# A nanobody against the nickel chaperone HypA

The target is HypA from Paenibacillaceae, or possibly one domain of it, a protein that helps deliver nickel to maturing hydrogenases.

Target sequence: MHEVSLIHEVLLIANEAAEANCITRITGIELMIGDNLCVMPESLEFAFNFMNKGKMMEHAKLTWEICVGREFYVSFIEGD

The binder is a nanobody of 112 residues.

Starting sequence: EVQLVESGGGLVQAGGSLRLSCVASGITVSESQLAWYRQPPGNERDWVATIIEGETFYADSVKGRFTVSRDNAKNTLYLQMNSLEPEDTATYYCWDVDTNIWGQGTLVTVSS

Structure prediction before any mutation:
């Protein structure tokens, strides 16, 4: 499933960024999503919530901005 | 402490099969979100497959040829790889998503 692998990458990047910034609890993740990536942001949000149900990031809010091209990356994380 | 140890890699001819194992400690495989990734020589790590709550998900390049399973009594995740191709040559890793712990990897080489 295409959405599962994208969310895996999000989780990897978010965890690395949290460790690098001494963030112990991630509360938000913002994505940049290319308009030529052929993925619906709402489908990513659903997959994210499914994969984090009952898990450490269950309460993290996923948000996004649309950009031109095939880019997909984490633009920032929030946490404490 | 969470630890994942992969094994079962080796040299195999194209068209052949291998079964990789990932033995876990510090987590319970049946309750975990676990994934297989692979890193071809000189390339970025690629997603292979994931098991979440008993459901399995596969990358398009391996669907129909690879099967994820688990043995809860041995706390072990498996990757059955059939119809292997030279493009499957890589170091294969298991990853526990929730703890962000990776195994050390096991090398699979598929010769033509």
């Amino acid at each position: 499933m295409h959405e599962v692998s994208l969310i895996h990458e999000v989780l990897l990047i978010a965890n690395e960024a949290a460790e690098a910034n001494c963030i112990t609890r991630i509360t938000g993740i913002e994505l940049m999503i290319g308009d030529n990536l052929c993925v619906m942001p709402e489908s990513l949000e659903f997959a994210f919530n499914f994969m984090n149900k009952g898990k450490m990031m269950e309460h993290a809010k996923l948000t996004w901005e649309i950009c031109v091209g095939r880019e997909f990356y984490v633009s920032f994380i929030e946490g404490d | 402490e969470v630890q994942l140890v992969e094994s079962g890699g080796g040299l195999v001819q194209a068209g052949g099969s291998l079964r990789l194992s990932c033995v876990a400690s510090g987590i319970t495989v049946s309750e975990s979100q676990l994934a297989w990734y692979r890193q071809p020589p000189g390339n970025e790590r690629d997603w292979v497959a994931t098991i979440i709550e008993g459901e399995t998900f596969y990358a398009d390049s391996v669907k129909g040829r690879f099967t994820v399973s688990r043995d809860n009594a041995k706390n072990t995740l498996y990757l059955q790889m059939n119809s292997l191709e030279p493009e499957d040559t890589a170091t294969y890793y298991c990853w526990d998503v929730d703890t962000n712990i990776w195994g050390q990897g096991t090398l699979v080489t598929v010769s033509s």

Both chains are numbered sequentially, so nanobody positions do not follow an antibody numbering scheme. The site on the target takes in Met1, a helical stretch from Val4 to Glu19, and the helix residues Phe50 and Met51 with the loop after them.

At the start, the binder's Gln33 (CDR1) hydrogen-bonds to the backbone of target Met51. In CDR2, Thr50 meets target Val4 and His8, Ile52 lies against Phe50 and Met51, and Phe57 rests on Met1 and Val4. CDR3 and the framework tryptophans 47 and 102 supply further contacts.

All structures and effects here come from computation, not experiment. Every swap is in the binder, and each mutant is built on and compared with the incumbent, the best design so far.

## Glutamine 33 to tyrosine, asparagine 100 to glutamate

Q: What happens on changing glutamine 33 to tyrosine and asparagine 100 to glutamate?

A: The mutant is expected to be a much weaker binder, and it is dropped. Gln33 held target Met51 through both packing and a backbone hydrogen bond, while Asn100 in CDR3 lay against target Asn15. The mutant cannot be placed reliably on the target, so its contacts are unknown. A rigid ring may miss the hydrogen bond, or the new charge may be unwelcome, but the two effects cannot be separated.

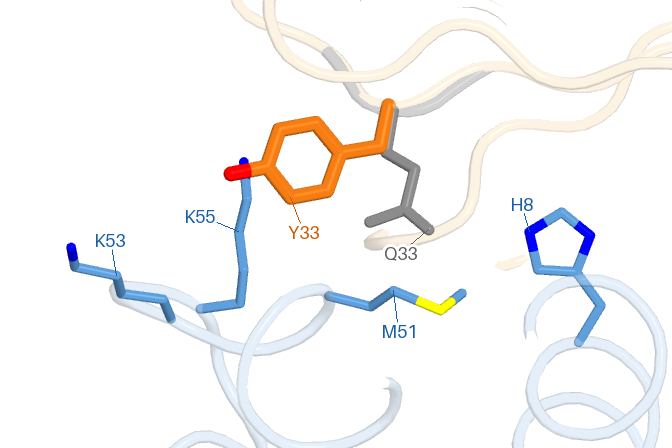
Glutamine 33 to tyrosine, laid onto the earlier pose, with the old side chain gray, the new one orange and target His8, Met51, Lys53 and Lys55 blue. The close-ups each come from a single predicted structure, whose polar contacts are dashed; the text follows the consensus of the predictions, so the two can differ.

## Tyrosine 58 to leucine

Q: What does tyrosine 58 to leucine do in CDR2?

A: Computed binding goes up, and this mutant becomes the incumbent. Tyr58 made a backbone-to-backbone hydrogen bond with target Met1, whereas Leu58 has no consistent contact with the target. Elsewhere, binder Glu53 gains contact with target Phe50, and binder Asp98 gives up its salt bridge with Lys55 to lie against Lys53 and Gly54. The benefit may come from a small shift in how the nanobody sits, though the contacts do not clearly explain it.

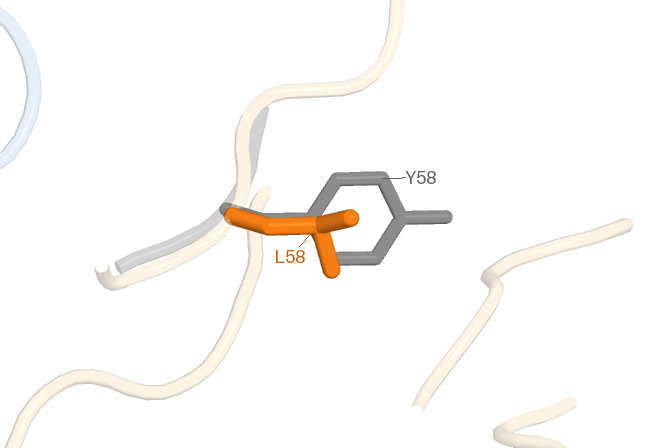
Tyrosine 58 to leucine, with no target residue near enough to be drawn.

## Phenylalanine 57 to tyrosine

Q: How does phenylalanine 57 to tyrosine fare?

A: The modelled interface deteriorates sharply, so the Leu58 incumbent stays. Phe57 lay against target Val4, and with tyrosine no dependable arrangement of the complex emerges. The only addition is a hydroxyl, which suggests that this nonpolar spot is particular about shape or polarity.

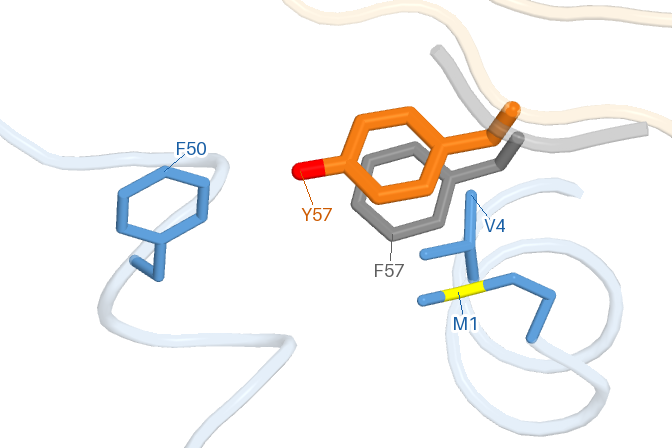
Phenylalanine 57 to tyrosine, beside target Met1, Val4 and Phe50.

## Isoleucine 52 to tyrosine

Q: What is the effect of isoleucine 52 to tyrosine?

A: It is expected to hurt badly and is not kept. Ile52 nestled against target Phe50 and Met51, a natural setting for a compact hydrophobic side chain. The tyrosine mutant has no trustworthy position on the target, perhaps because the long ring fits that surface poorly.

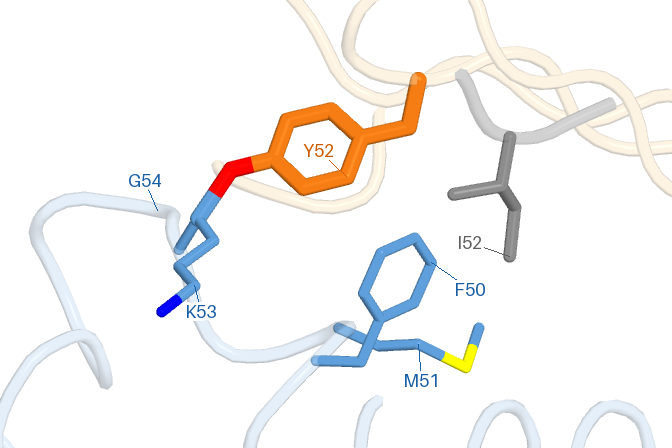
Isoleucine 52 to tyrosine, near target Phe50, Met51, Lys53 and Gly54.

## Glutamine 33 to methionine, asparagine 100 to threonine

Q: What about glutamine 33 to methionine with asparagine 100 to threonine?

A: This is a far poorer predicted binder, and the incumbent stands. The old side chains touched target Met51 and Asn15 respectively, and the mutant's placement is too uncertain to show what replaces those contacts. Methionine is about as long as glutamine but cannot donate a side-chain hydrogen bond to the Met51 backbone. That could matter, although threonine may be responsible instead.

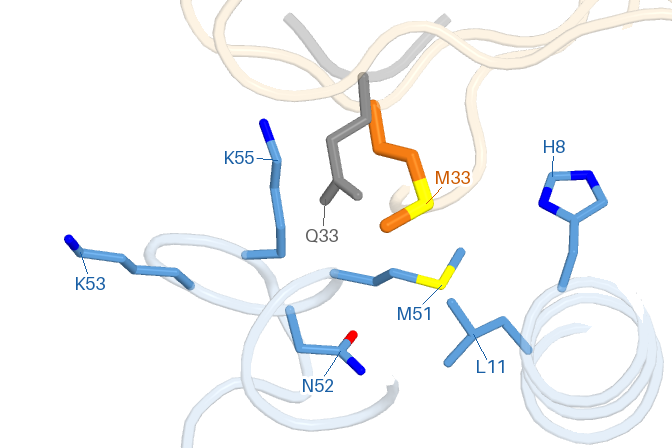
Glutamine 33 to methionine, with target His8, Leu11, Met51, Asn52, Lys53 and Lys55.

## Isoleucine 52 to tyrosine, phenylalanine 57 to leucine

Q: How do isoleucine 52 to tyrosine and phenylalanine 57 to leucine work together?

A: Computed binding goes down steeply, and neither swap is carried forward. Ile52 covered target Phe50 and Met51, and Phe57 covered Val4, but the mutant finds no settled position. Tyr52 alone already gave a large loss, so all this shows of Leu57 is that it does not compensate.

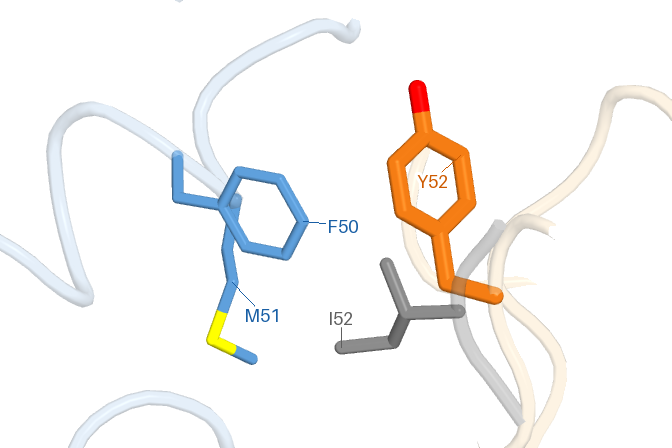
Isoleucine 52 to tyrosine, laid onto the earlier pose beside target Phe50 and Met51.

## Isoleucine 52 to tyrosine, valine 97 to leucine

Q: What follows from isoleucine 52 to tyrosine with valine 97 to leucine?

A: The pair is expected to hurt greatly and is set aside. Val97 in CDR3 only grazed target His8 and Leu11, and a longer leucine could in principle reach further. With Ile52 also gone from the Phe50 and Met51 patch, however, no reliable complex is predicted, and leucine's own effect stays unknown.

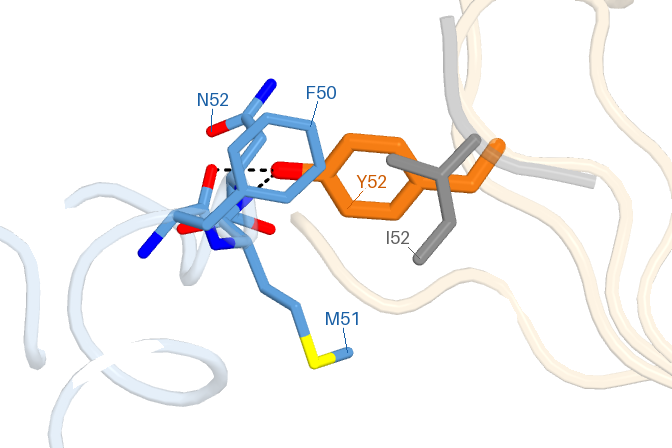
Isoleucine 52 to tyrosine, next to target Phe50, Met51 and Asn52.

## Asparagine 100 to glutamine

Q: What does asparagine 100 to glutamine do on its own?

A: The mutant is a much poorer predicted binder, leaving the incumbent in place. Asn100 rested against target Asn15. Glutamine carries the same amide one carbon further out, yet the nanobody can no longer be positioned with confidence. The old contact does not explain so large an effect.

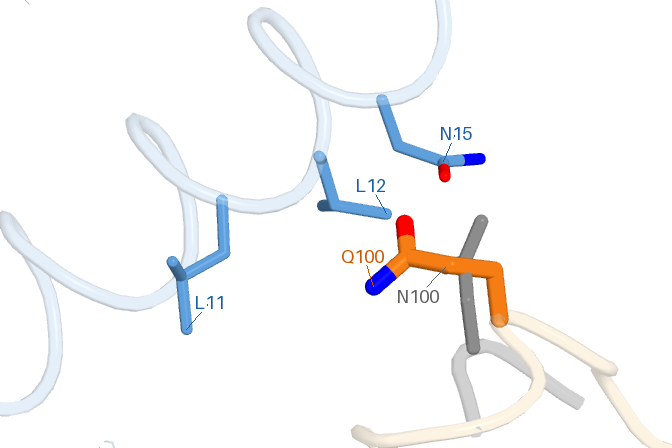
Asparagine 100 to glutamine, near target Leu11, Leu12 and Asn15.

## Isoleucine 52 to proline, leucine 58 to alanine

Q: What comes of isoleucine 52 to proline with leucine 58 to alanine?

A: The modelled interface deteriorates severely, and both swaps are discarded. Ile52 touched target Phe50 and Met51, Leu58 had no lasting contact, and the mutant's binding geometry is unresolved. Proline shortens the side chain and constrains the backbone, which might distort CDR2, though alanine could also contribute.

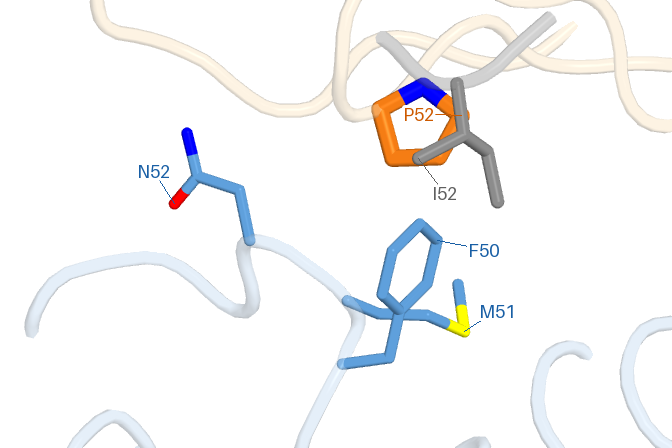
Isoleucine 52 to proline, with target Phe50, Met51 and Asn52.

## Alanine 35 to leucine

Q: How does alanine 35 to leucine in CDR1 turn out?

A: Computed binding goes down a long way, so Ala35 stays. Alanine only brushed target His8, and leucine sits firmly against it. Binder Tyr37 and Trp47 gain hydrogen bonds to the His8 backbone and to His8 respectively, and Phe57 reaches target Phe50. But binder Gln33 loses its packing with Met51, and Ile52 and Glu53 both leave Phe50. The extra bulk seems to shift the nanobody, and the new contacts apparently do not repay those lost.

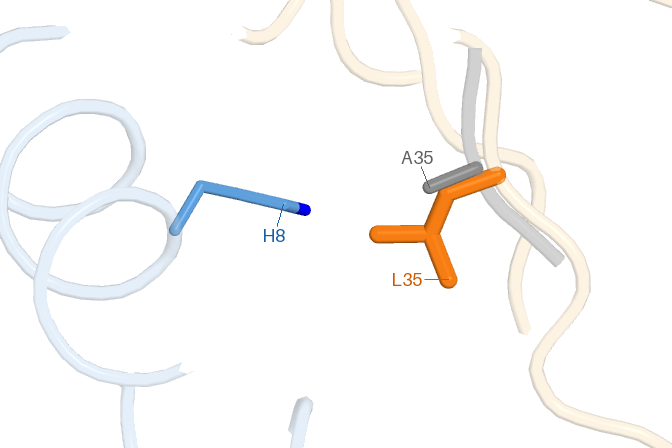
Alanine 35 to leucine at target His8, with the old binder laid onto the new pose.

## Phenylalanine 57 to isoleucine

Q: What is the result of phenylalanine 57 to isoleucine?

A: The mutant is expected to be a far weaker binder and is dropped. The ring's contact with target Val4 gives way to an uncertain placement of the whole nanobody. Isoleucine is also hydrophobic, so, taken with the tyrosine result, this suggests that the spot favors a flat ring with no polar group.

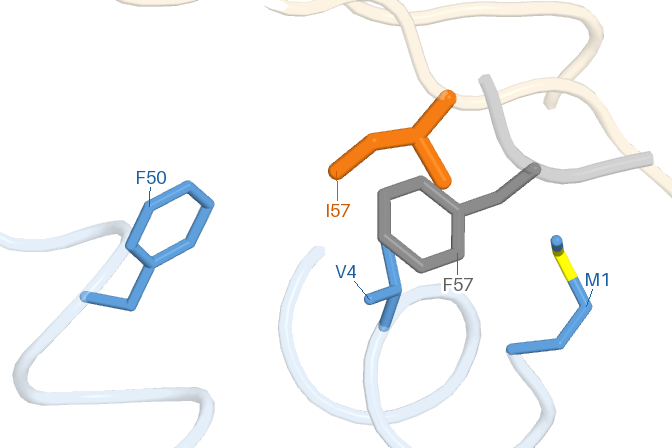
Phenylalanine 57 to isoleucine, facing target Met1, Val4 and Phe50.

## Glutamate 53 to tryptophan, aspartate 98 to glutamine

Q: What happens with glutamate 53 to tryptophan and aspartate 98 to glutamine?

A: The modelled interface deteriorates markedly, and the incumbent holds. Glu53 lay against target Phe50, and Asp98 against Lys53 and Gly54. No credible complex shows where the new side chains go. Tryptophan may be too bulky, or the loss of negative charge beside a lysine-bearing loop may be costly.

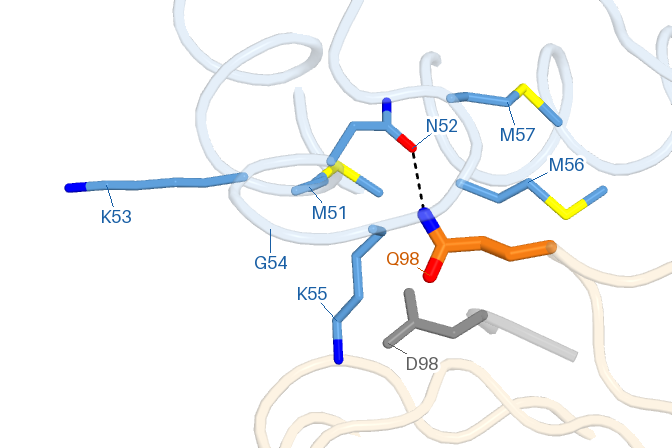
Aspartate 98 to glutamine, beside target residues Met51 through Met57.

## Isoleucine 52 to methionine, tryptophan 95 to arginine

Q: How do isoleucine 52 to methionine and tryptophan 95 to arginine fare?

A: Together they are expected to hurt heavily, and neither is kept. Ile52 met target Phe50 and Met51, while Trp95 in CDR3 covered His8 and Leu12. The mutant cannot be docked with any certainty. Putting a charge where a broad ring lay against leucine is plausibly costly, but the flexible methionine may also fit poorly.

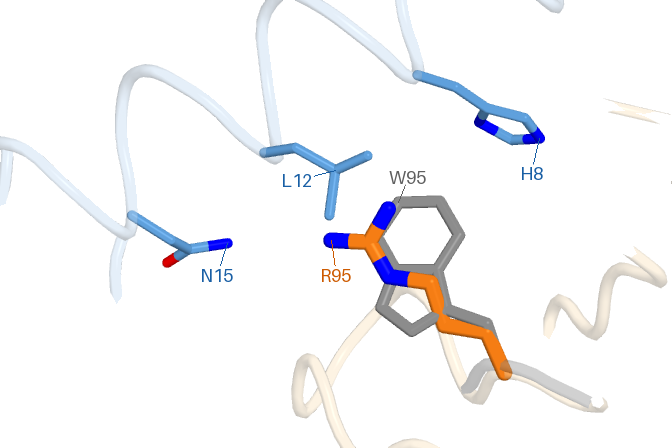
Tryptophan 95 to arginine, laid onto the earlier pose near target His8, Leu12 and Asn15.

## Threonine 50 to histidine, asparagine 100 to phenylalanine

Q: What do threonine 50 to histidine and asparagine 100 to phenylalanine do?

A: The mutant is a better predicted binder and becomes the incumbent, carrying both swaps along with Leu58. Thr50 touched target Val4 and hydrogen-bonded to His8. His50 keeps a hydrogen bond to His8 and lies against both His8 and Met51. Where Asn100 met only target Asn15, Phe100 also reaches Ala14, Ile26, Met56 and Met57, a largely hydrophobic patch that should suit an aromatic ring.

Binder Tyr37 gains a hydrogen bond to the His8 backbone and contact with Leu12, and Trp47 hydrogen-bonds to His8. Meanwhile, binder Trp95 leaves His8 and Leu12, and Asp98 leaves Lys53. Both swaps look useful, but neither can be credited alone.

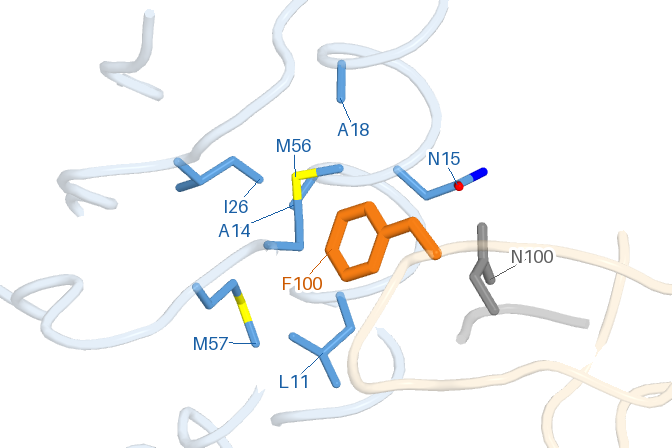
Asparagine 100 to phenylalanine, among target Leu11, Ala14, Asn15, Ala18, Ile26, Met56 and Met57.

## Phenylalanine 57 to leucine, phenylalanine 100 to leucine

Q: What is the effect of phenylalanine 57 to leucine with phenylalanine 100 to leucine?

A: Computed binding goes down sharply, so both rings stay. In the incumbent, Phe57 covers target Met1 and Val4, and Phe100 spans the patch around Ile26 and Met56. The double leucine mutant has no dependable fit. Smaller, branched side chains may fill these surfaces less well, though the loss cannot be assigned to either position.

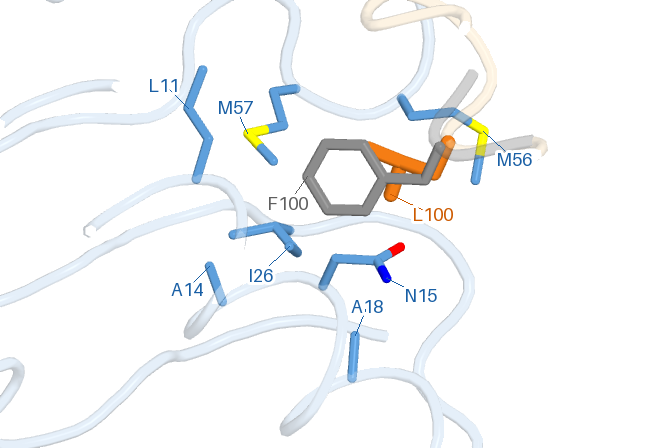
Phenylalanine 100 to leucine, with target Leu11, Ala14, Asn15, Ala18, Ile26, Met56 and Met57.

## Threonine 99 to serine, phenylalanine 100 to asparagine

Q: What follows from threonine 99 to serine with phenylalanine 100 to asparagine?

A: The mutant is expected to be a much weaker binder and is not kept. Thr99 only skimmed target Met56, whereas Phe100 lay across Ala14, Asn15, Ile26, Met56 and Met57. The mutant's position on the target is unclear. Losing the ring is the likelier cause, but serine could also alter the shape of CDR3.

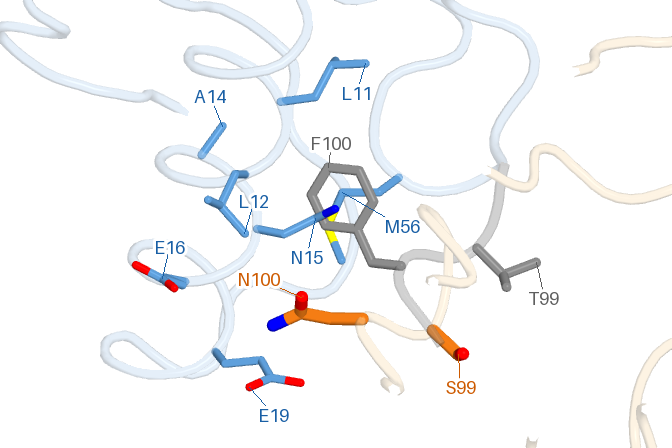
Phenylalanine 100 to asparagine and threonine 99 to serine, near target Leu11, Leu12, Ala14, Asn15, Glu16, Glu19 and Met56.

## The final design

The best design combines tyrosine 58 to leucine, threonine 50 to histidine and asparagine 100 to phenylalanine. It is a far better predicted binder than the start, although its modelled interface is only moderately confident.

Final sequence: EVQLVESGGGLVQAGGSLRLSCVASGITVSESQLAWYRQPPGNERDWVAHIIEGETFLADSVKGRFTVSRDNAKNTLYLQMNSLEPEDTATYYCWDVDTFIWGQGTLVTVSS

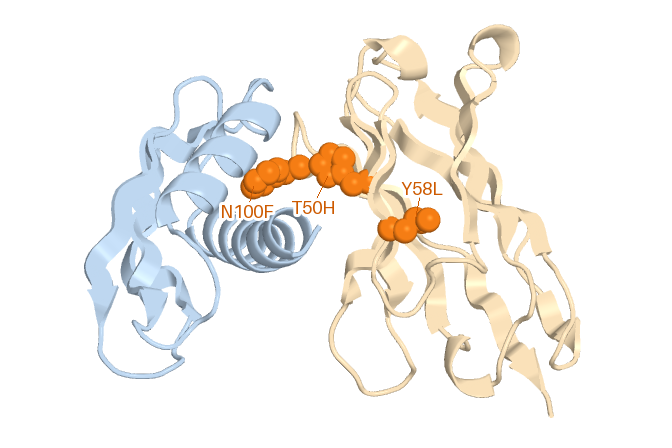
The whole final complex, with the target pale blue, the binder pale orange and the side chains that differ from the start as orange spheres.

## What this target wants from a binder

Around target His8, the predictions favor rings that can both pack and hydrogen-bond: binder Tyr37, Trp47 and His50, with a small alanine at 35. Along the same helix, binder Trp95 covers Leu11 and Asn15, and Trp102 covers Leu12 and hydrogen-bonds to Asn15.

The nonpolar patches appear to need matching shapes. The favored binder has phenylalanine at 57 against target Met1 and Val4, isoleucine at 52 against Phe50, and phenylalanine at 100 against Ala14, Ile26, Met56 and Met57, the last introduced together with His50. Binder Gln33 hydrogen-bonds to the Met51 backbone, Glu53 lies against Phe50, and the backbone of Asp98 pairs with that of Lys55 and Met56. Leucine is preferred to tyrosine at 58, despite making no steady contact.

The clearest things to avoid, each predicted to hurt on its own, are leucine at 35, tyrosine at 52, tyrosine or isoleucine at 57, and glutamine at 100. Swaps at 33, 53, 95, 97, 98 and 99 lost only in combination, so the case against them is less certain.